Antibody Fv variants against ribosomal protein bS20

The target is small ribosomal subunit protein bS20 from Rhodopseudomonas palustris.

Target sequence: MANTTSAKKATRKIARRTIVNKSRRTQMRGAVRTVEEAIAKGDRDAAVKAMTRCEPELMQAAQRNIIHRNAASRKVSRLTQKIAKLAK

Starting Fv, numbered sequentially along each chain: VH: QVQLQQSGPRLVRPSQTLSLTCAISGDSVSSTSADWSWIRQSPSRGLEWLGRTVYYSKWGDDYAVSVKSRITVNPDTSRNQFTLQLNSVTPEDTALYYCARIYEDDYSVAEIFDYWGQGTLVTVSS VL: QSALTQPASVSGSPGQSITISCTGTSSDGGRYYSVSWYQQHPDKAPKVLLYEDDERASGVSSRFSGSKSGNTASLTISGLQAEDQADYHCSSVDSRRGEVFGGGTKLTVL

Predicted complex (target, then binder):
Amino acid sequence: MANTTSAKKATRKIARRTIVNKSRRTQMRGAVRTVEEAIAKGDRDAAVKAMTRCEPELMQAAQRNIIHRNAASRKVSRLTQKIAKLAK
Amino acid sequence: QVQLQQSGPRLVRPSQTLSLTCAISGDSVSSTSADWSWIRQSPSRGLEWLGRTVYYSKWGDDYAVSVKSRITVNPDTSRNQFTLQLNSVTPEDTALYYCARIYEDDYSVAEIFDYWGQGTLVTVSS
Amino acid sequence: QSALTQPASVSGSPGQSITISCTGTSSDGGRYYSVSWYQQHPDKAPKVLLYEDDERASGVSSRFSGSKSGNTASLTISGLQAEDQADYHCSSVDSRRGEVFGGGTKLTVL
Repeated sequence: MANTTSAKKATRKIARRTIVNKSRRTQMRGAVRTVEEAIAKGDRDAAVKAMTRCEPELMQAAQRNIIHRNAASRKVSRLTQKIAKLAK
Repeated sequence: QVQLQQSGPRLVRPSQTLSLTCAISGDSVSSTSADWSWIRQSPSRGLEWLGRTVYYSKWGDDYAVSVKSRITVNPDTSRNQFTLQLNSVTPEDTALYYCARIYEDDYSVAEIFDYWGQGTLVTVSS
Repeated sequence: QSALTQPASVSGSPGQSITISCTGTSSDGGRYYSVSWYQQHPDKAPKVLLYEDDERASGVSSRFSGSKSGNTASLTISGLQAEDQADYHCSSVDSRRGEVFGGGTKLTVL
């Protein structure tokens, strides 16, 4: 019977993956939040600094299948454009 | 308050080009936090995203695969509007067409269709 | 066929809770990354309820909540009211198709 043991193993794997993915999504959101808060304050230097961490976090999230790679690239492009519009 | 106002013909003959316009108030078609899109709805296919303004075309995801060879979505910053052009229409393109803003949430990568036009029922028929 | 599968209809009585499922397949090995939910009353455009699986849009009642496990997202409406009678659509991103919507679920409040 393929069967109760296989079903239990699959259930445990799904549960663990769900917990890890939620944690990685929260980490990515935190990095994005730091950039967006700097932009809202008009602080270009802080936004540029925060972006040096945020971009790798977005790309790592895409590599881990937390977000689609095109969503990561689009977010990076939009944040970069917002930062470029801040006064120097 | 963002408002989207649609205009364009309601009857189009097969093989012709369907053209619709969406005028924006309360936001800019050039906003860095948004893209501008067209979505259609029919009883047989439900809601179907068609495409968005062309800022990221190098990724090939600005237009839905089902219409990619026939569609263009263009912004017009001078009039603060954007247009849909769908070439070579058939009766299967008969649908209720909406324009919508894709708004990117500040703290994530989520894109939300948060403001919609009033809808334009377009019939493709001889 | 939609890449996101929803039940065609669900029903409930005022005061009850109901759940609408949204199950996806995709070219990315069956993964859907984040799910949004929209409410559509007759003759009106859809209105966003939830995004990122469980984040409520501004002004949306806490009676609406979301979750996701594996490839299945769920919208739960608690304390059903007559005004909740509408069509409900889930949406996500598919690597081959771009933005995709589920087929929609008609909620009837009895």

All structures and binding outcomes here are predictions, with no measurements behind them.

Trial 1 combines heavy-chain R52Q/Y107K with light-chain Y33L and ranks worse than the starting design, the initial template. Heavy-chain R52 lies near target R74 and R78, heavy-chain Y107 rests against target R33 and E36, and light-chain Y33 covers target N65 through H68. The variant cannot be placed reliably, but losing two aromatic rings may outweigh any relief of charge repulsion.

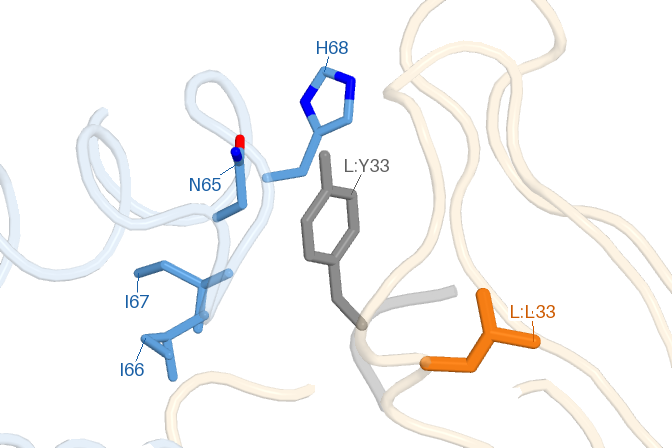
Light-chain Y33L overlaid on the template's pose, with the old side chain gray, the new one orange and target N65 through H68 blue. Dashes in these pictures mark polar contacts in a single prediction; the text counts only contacts that most of the models share.

In trial 2, heavy-chain D35L weakens predicted binding. The aspartate forms salt bridges with target R74 and R78. Leucine cannot pair with either, a likely cause, although the variant's position is uncertain.

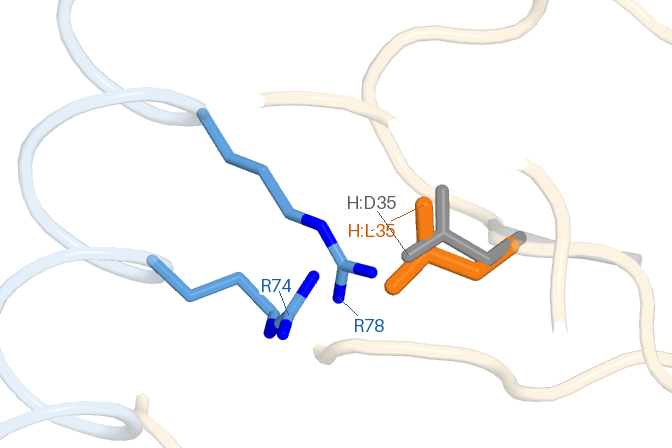
Heavy-chain D35L overlaid near target R74 and R78.

Trial 3, heavy-chain R52Q/E104Q, ranks about level with the template. Heavy-chain Q52 makes no lasting contact, while Q104 trades salt bridges with target K75 and R78 for hydrogen bonds to R78 and the A71 backbone. Reduced repulsion may offset reduced attraction. The template stays.

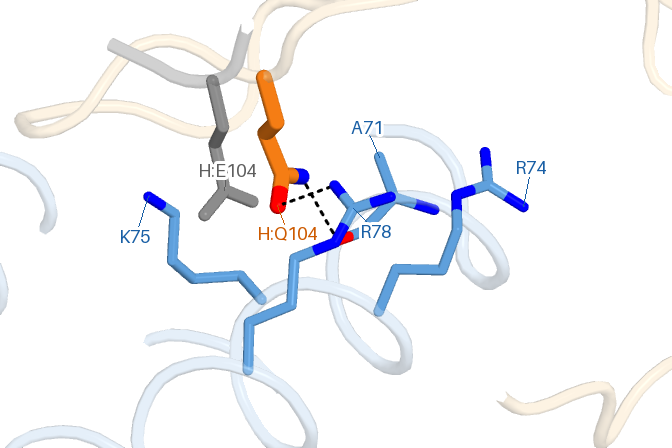
Heavy-chain E104Q among target A71, R74, K75 and R78.

Trial 4 joins heavy-chain S30N/A34G to light-chain Y33W and is predicted to destabilize the complex. The original heavy-chain residues hardly reach the target, whereas the tyrosine lies along the target's N65–H68 loop. Tryptophan may fit poorly there, but no dependable pose emerges and its effect is not isolated.

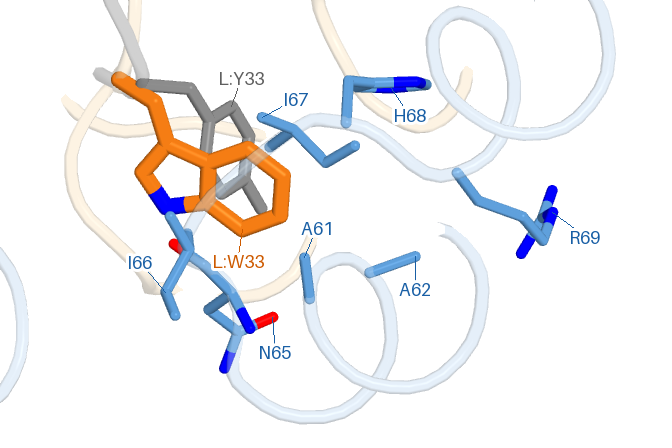
Light-chain Y33W beside target N65 through R69.

With heavy-chain D35E, trial 5 is expected to be a weaker binder. Its contacts are unresolved. Since the charge is preserved, the bridges to target R74 and R78 may depend on aspartate's shorter reach.

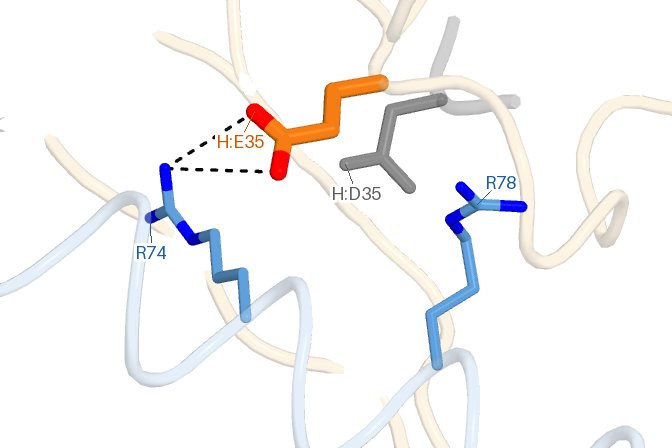
Heavy-chain D35E with target R74 and R78.

Heavy-chain S108G and light-chain Y33K leave predicted binding about unchanged in trial 6. Glycine keeps the backbone hydrogen bond to target K75 but loses contact with R29, and lysine only grazes target H68. A new salt bridge from heavy-chain D105 to target R29 may compensate. Neither replacement is kept.

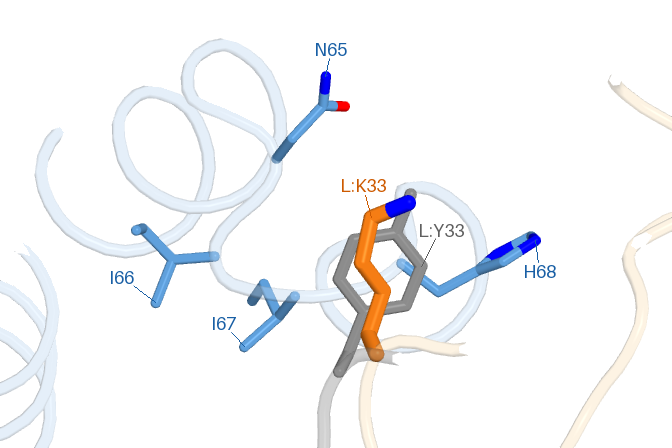
Light-chain Y33K beside target N65 through H68.

Trial 7, heavy-chain T32E, ranks worse. The threonine skims target R78, Q81, K82 and K85, seemingly a good neighborhood for an acid. With no trustworthy placement of the variant, the contacts do not explain the result.

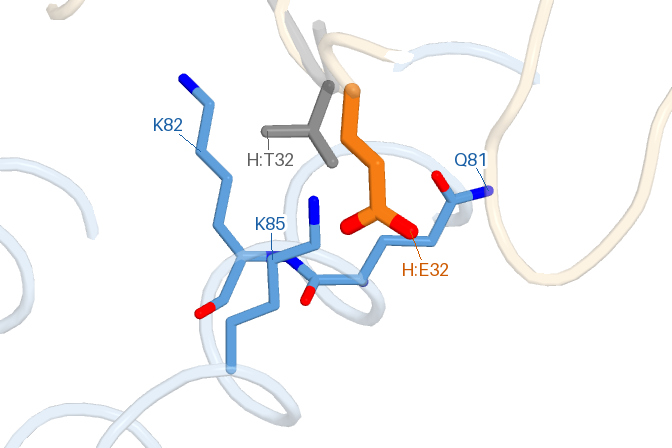
Heavy-chain T32E overlaid near target Q81, K82 and K85.

In trial 8, heavy-chain W59S makes predicted binding much stronger and gives the new template. Tryptophan rests on target S73, while serine has no consistent partner. Elsewhere, heavy-chain T32 gains contact with target Q81 and heavy-chain Y56 hydrogen-bonds to target R78, although heavy-chain D62 loses its bridge to target R74. The smaller residue may let the Fv settle differently.

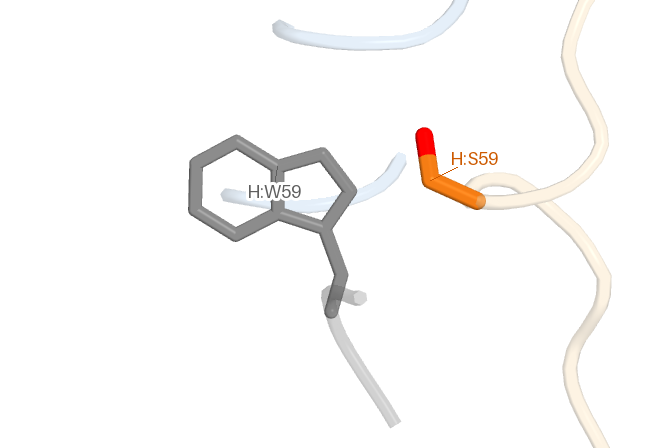
Heavy-chain W59S, with the earlier binder overlaid on the new pose.

Trial 9, heavy-chain S59W/E104S/D106R, ranks better, and all three replacements enter the template. The restored tryptophan meets target S73 and R74, so serine is not required at that position. Heavy-chain S104 gives up its salt bridges but hydrogen-bonds to target K75 and stays against R78. Heavy-chain D106R sacrifices a bridge to target K82 while removing a like charge beside target E36. That relief plausibly helps, though the credit cannot be divided.

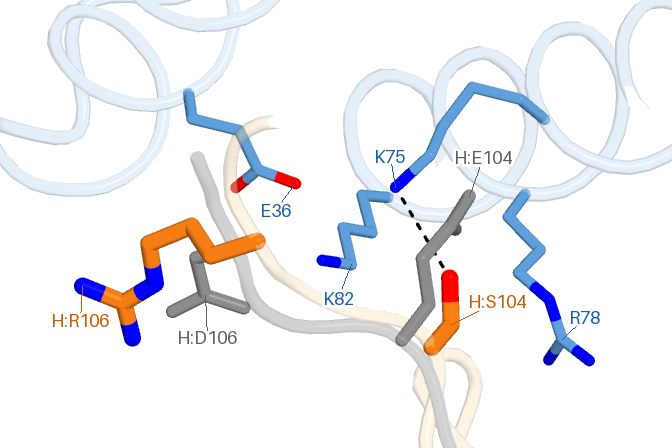
Heavy-chain D106R and E104S with target E36, K75, R78 and K82.

Trial 10 pairs heavy-chain S33N with light-chain V93M and ranks about the same. Asparagine preserves serine's hydrogen bond to target K82, and methionine contacts target H68 more fully than valine, to no evident benefit. The template is unchanged.

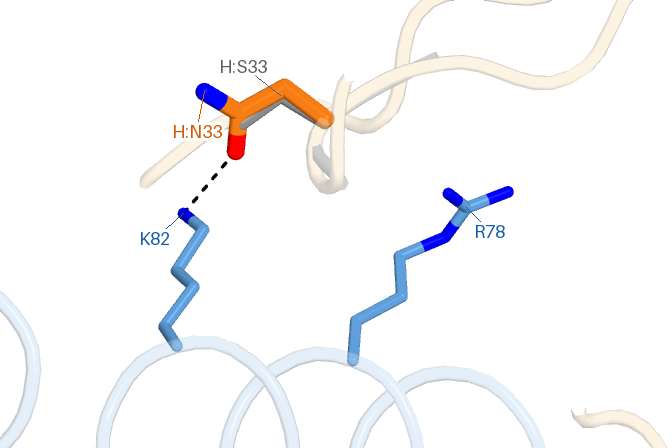
Heavy-chain S33N near target R78 and K82.

Heavy-chain S33D/R52Y/V109W, in trial 11, is predicted to destabilize the complex greatly. In the template, the serine bonds to target K82, the arginine sits near target R74 and R78, and the valine nestles against target I67, A71 and K75. Tryptophan may overfill that space, but the new arrangement is undetermined.

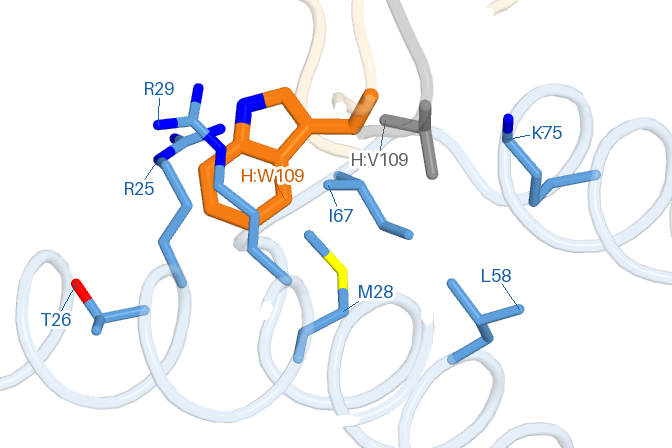
Heavy-chain V109W overlaid among target M28, R29, L58, I67 and K75.

Trial 12, heavy-chain S33T/R52K/V109I, ranks far worse. These conservative replacements at the same sites also leave the binding mode unclear. At least one site seems sensitive to exact shape, beyond charge or polarity.

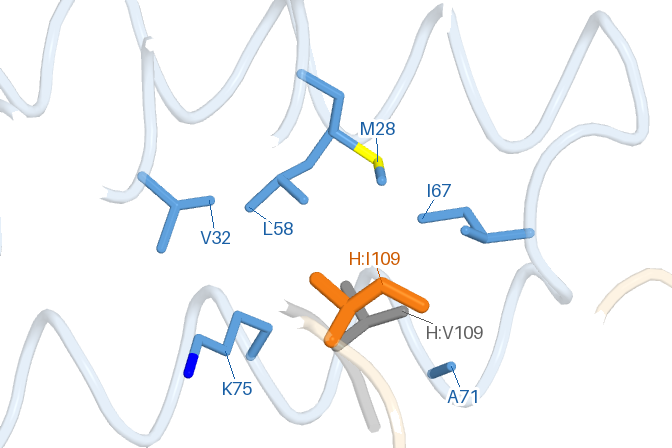
Heavy-chain V109I among target M28, V32, L58, I67, A71 and K75.

For trial 13, heavy-chain D35L/R52L/S108N, predicted binding is much weaker. The replacements remove the acid paired with target R78 and a nearby positive charge, and enlarge the serine touching target R29. The new contacts cannot be assigned, but D35L is a suspect, given trial 2.

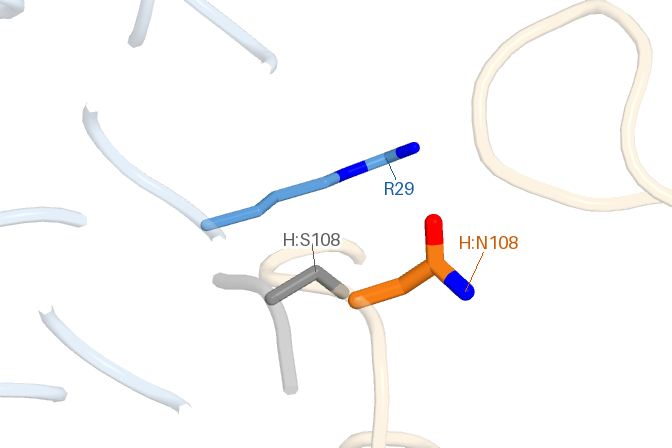
Heavy-chain S108N overlaid near target R29.

Trial 14 makes the single replacement heavy-chain R106E and is expected to be a far weaker binder. Both side chains lie against target E36, so the reversal probably introduces repulsion. Heavy-chain S108 also loses contact with target R29.

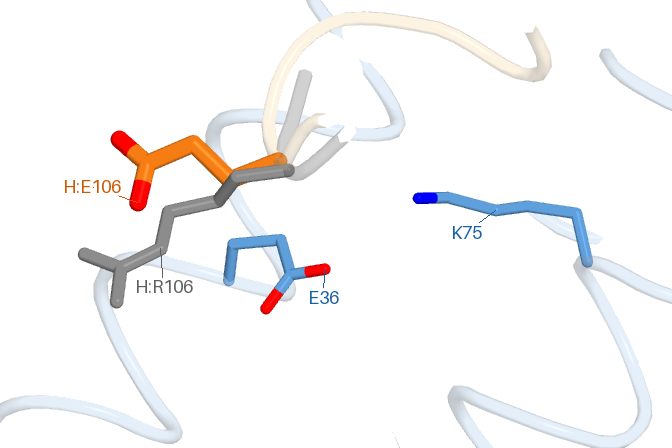
Heavy-chain R106E with target E36 and K75.

In trial 15, heavy-chain A34S/I102M/Y107F ranks far worse. The first two positions have little or no target contact before or after. Phenylalanine keeps tyrosine's contact with target R33 but loses E36, and heavy-chain T32 loses a backbone hydrogen bond to target R78. The missing hydroxyl may matter, as may indirect effects of the other replacements.

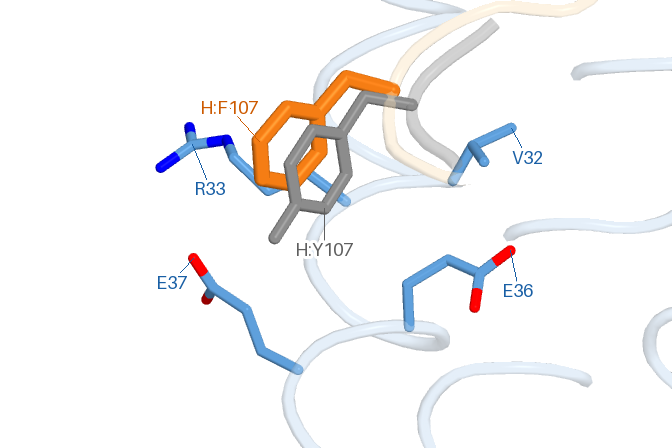
Heavy-chain Y107F beside target V32, R33, E36 and E37.

Trial 16 combines heavy-chain D105V with light-chain D94N, is predicted to stabilize the complex, and becomes the template. Local contacts persist: a backbone hydrogen bond to target K75 and a glancing touch on target H68, respectively. Heavy-chain Y107 gains a backbone hydrogen bond to target E36 and contact with E37, while heavy-chain R106 stops packing against that E36. Removing two acids may reposition the loops, but neither replacement is tested alone.

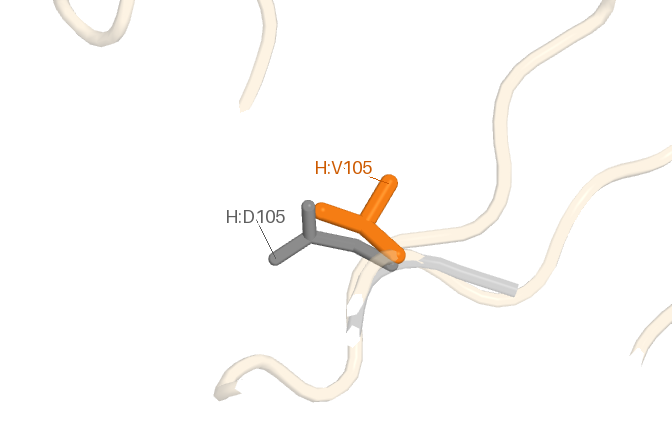
A close view of heavy-chain D105V.

Heavy-chain W59Y with light-chain R31T makes no clear difference to the ranking in trial 17. Tyrosine retains target S73 but loses N70 and R74, and threonine only brushes target N65, where arginine packs. Those contacts appear dispensable, and the template stands.

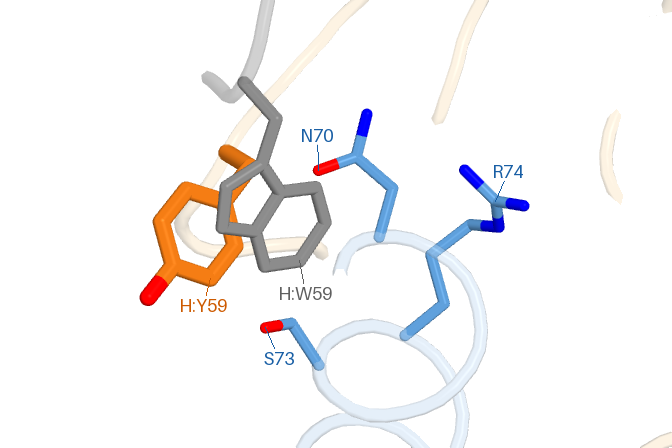
Heavy-chain W59Y near target N70, S73 and R74.

Trial 18, heavy-chain Y107P, weakens predicted binding. Proline touches target V32 and R33 but gives up E36 and E37, including the backbone hydrogen bond. Its short, rigid ring probably cannot span the helix surface as tyrosine does.

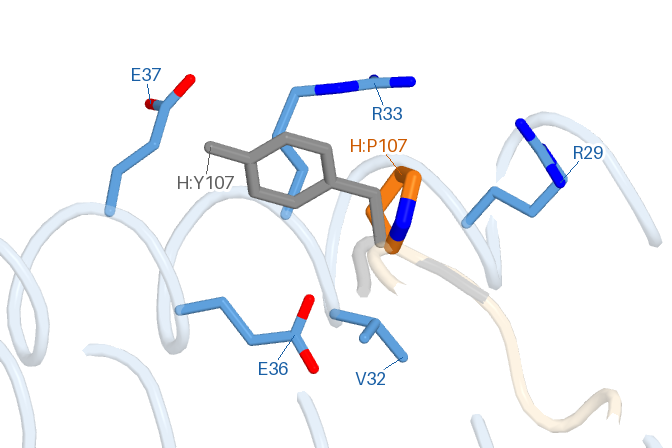
Heavy-chain Y107P with target R29, V32, R33, E36 and E37.

The best design is the template from trial 16, which ranks far better than the start. It carries heavy-chain E104S/D105V/D106R and light-chain D94N, with heavy-chain W59 restored.

Final Fv: VH: QVQLQQSGPRLVRPSQTLSLTCAISGDSVSSTSADWSWIRQSPSRGLEWLGRTVYYSKWGDDYAVSVKSRITVNPDTSRNQFTLQLNSVTPEDTALYYCARIYSVRYSVAEIFDYWGQGTLVTVSS VL: QSALTQPASVSGSPGQSITISCTGTSSDGGRYYSVSWYQQHPDKAPKVLLYEDDERASGVSSRFSGSKSGNTASLTISGLQAEDQADYHCSSVNSRRGEVFGGGTKLTVL

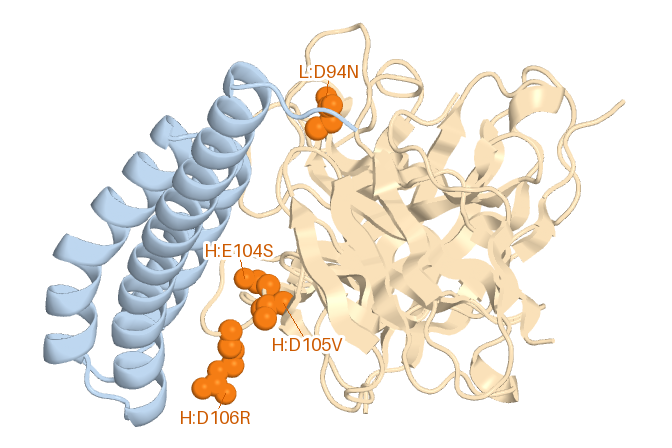
The final complex, with the target pale blue, the binder pale orange and side chains that differ from the start as orange spheres.

The predictions favor precisely placed acids against this basic target. Heavy-chain D35 pairs with target R78, heavy-chain D61 with target R74, and heavy-chain E111 with both. Only D35 is varied, and it outranks both leucine and glutamate. Glutamate is also best avoided at heavy-chain positions 32 and 106; the latter, near target E36, favors arginine.

The third heavy-chain loop carries much of the remaining modelled interface. It does well with neutral residues at 104 and 105 bonding to target K75, tyrosine at 107 across target R33, E36 and E37, and valine at 109 against target M28, I67 and K75. Enlarging that valine looks risky, although the evidence comes only from combined replacements. Light-chain Y33 covers the target's N65–H68 loop, where no tested alternative brings a gain, and light-chain E52 and E55 pair with target R29. Heavy-chain position 59 and light-chain positions 31 and 93 appear to leave more room for variation.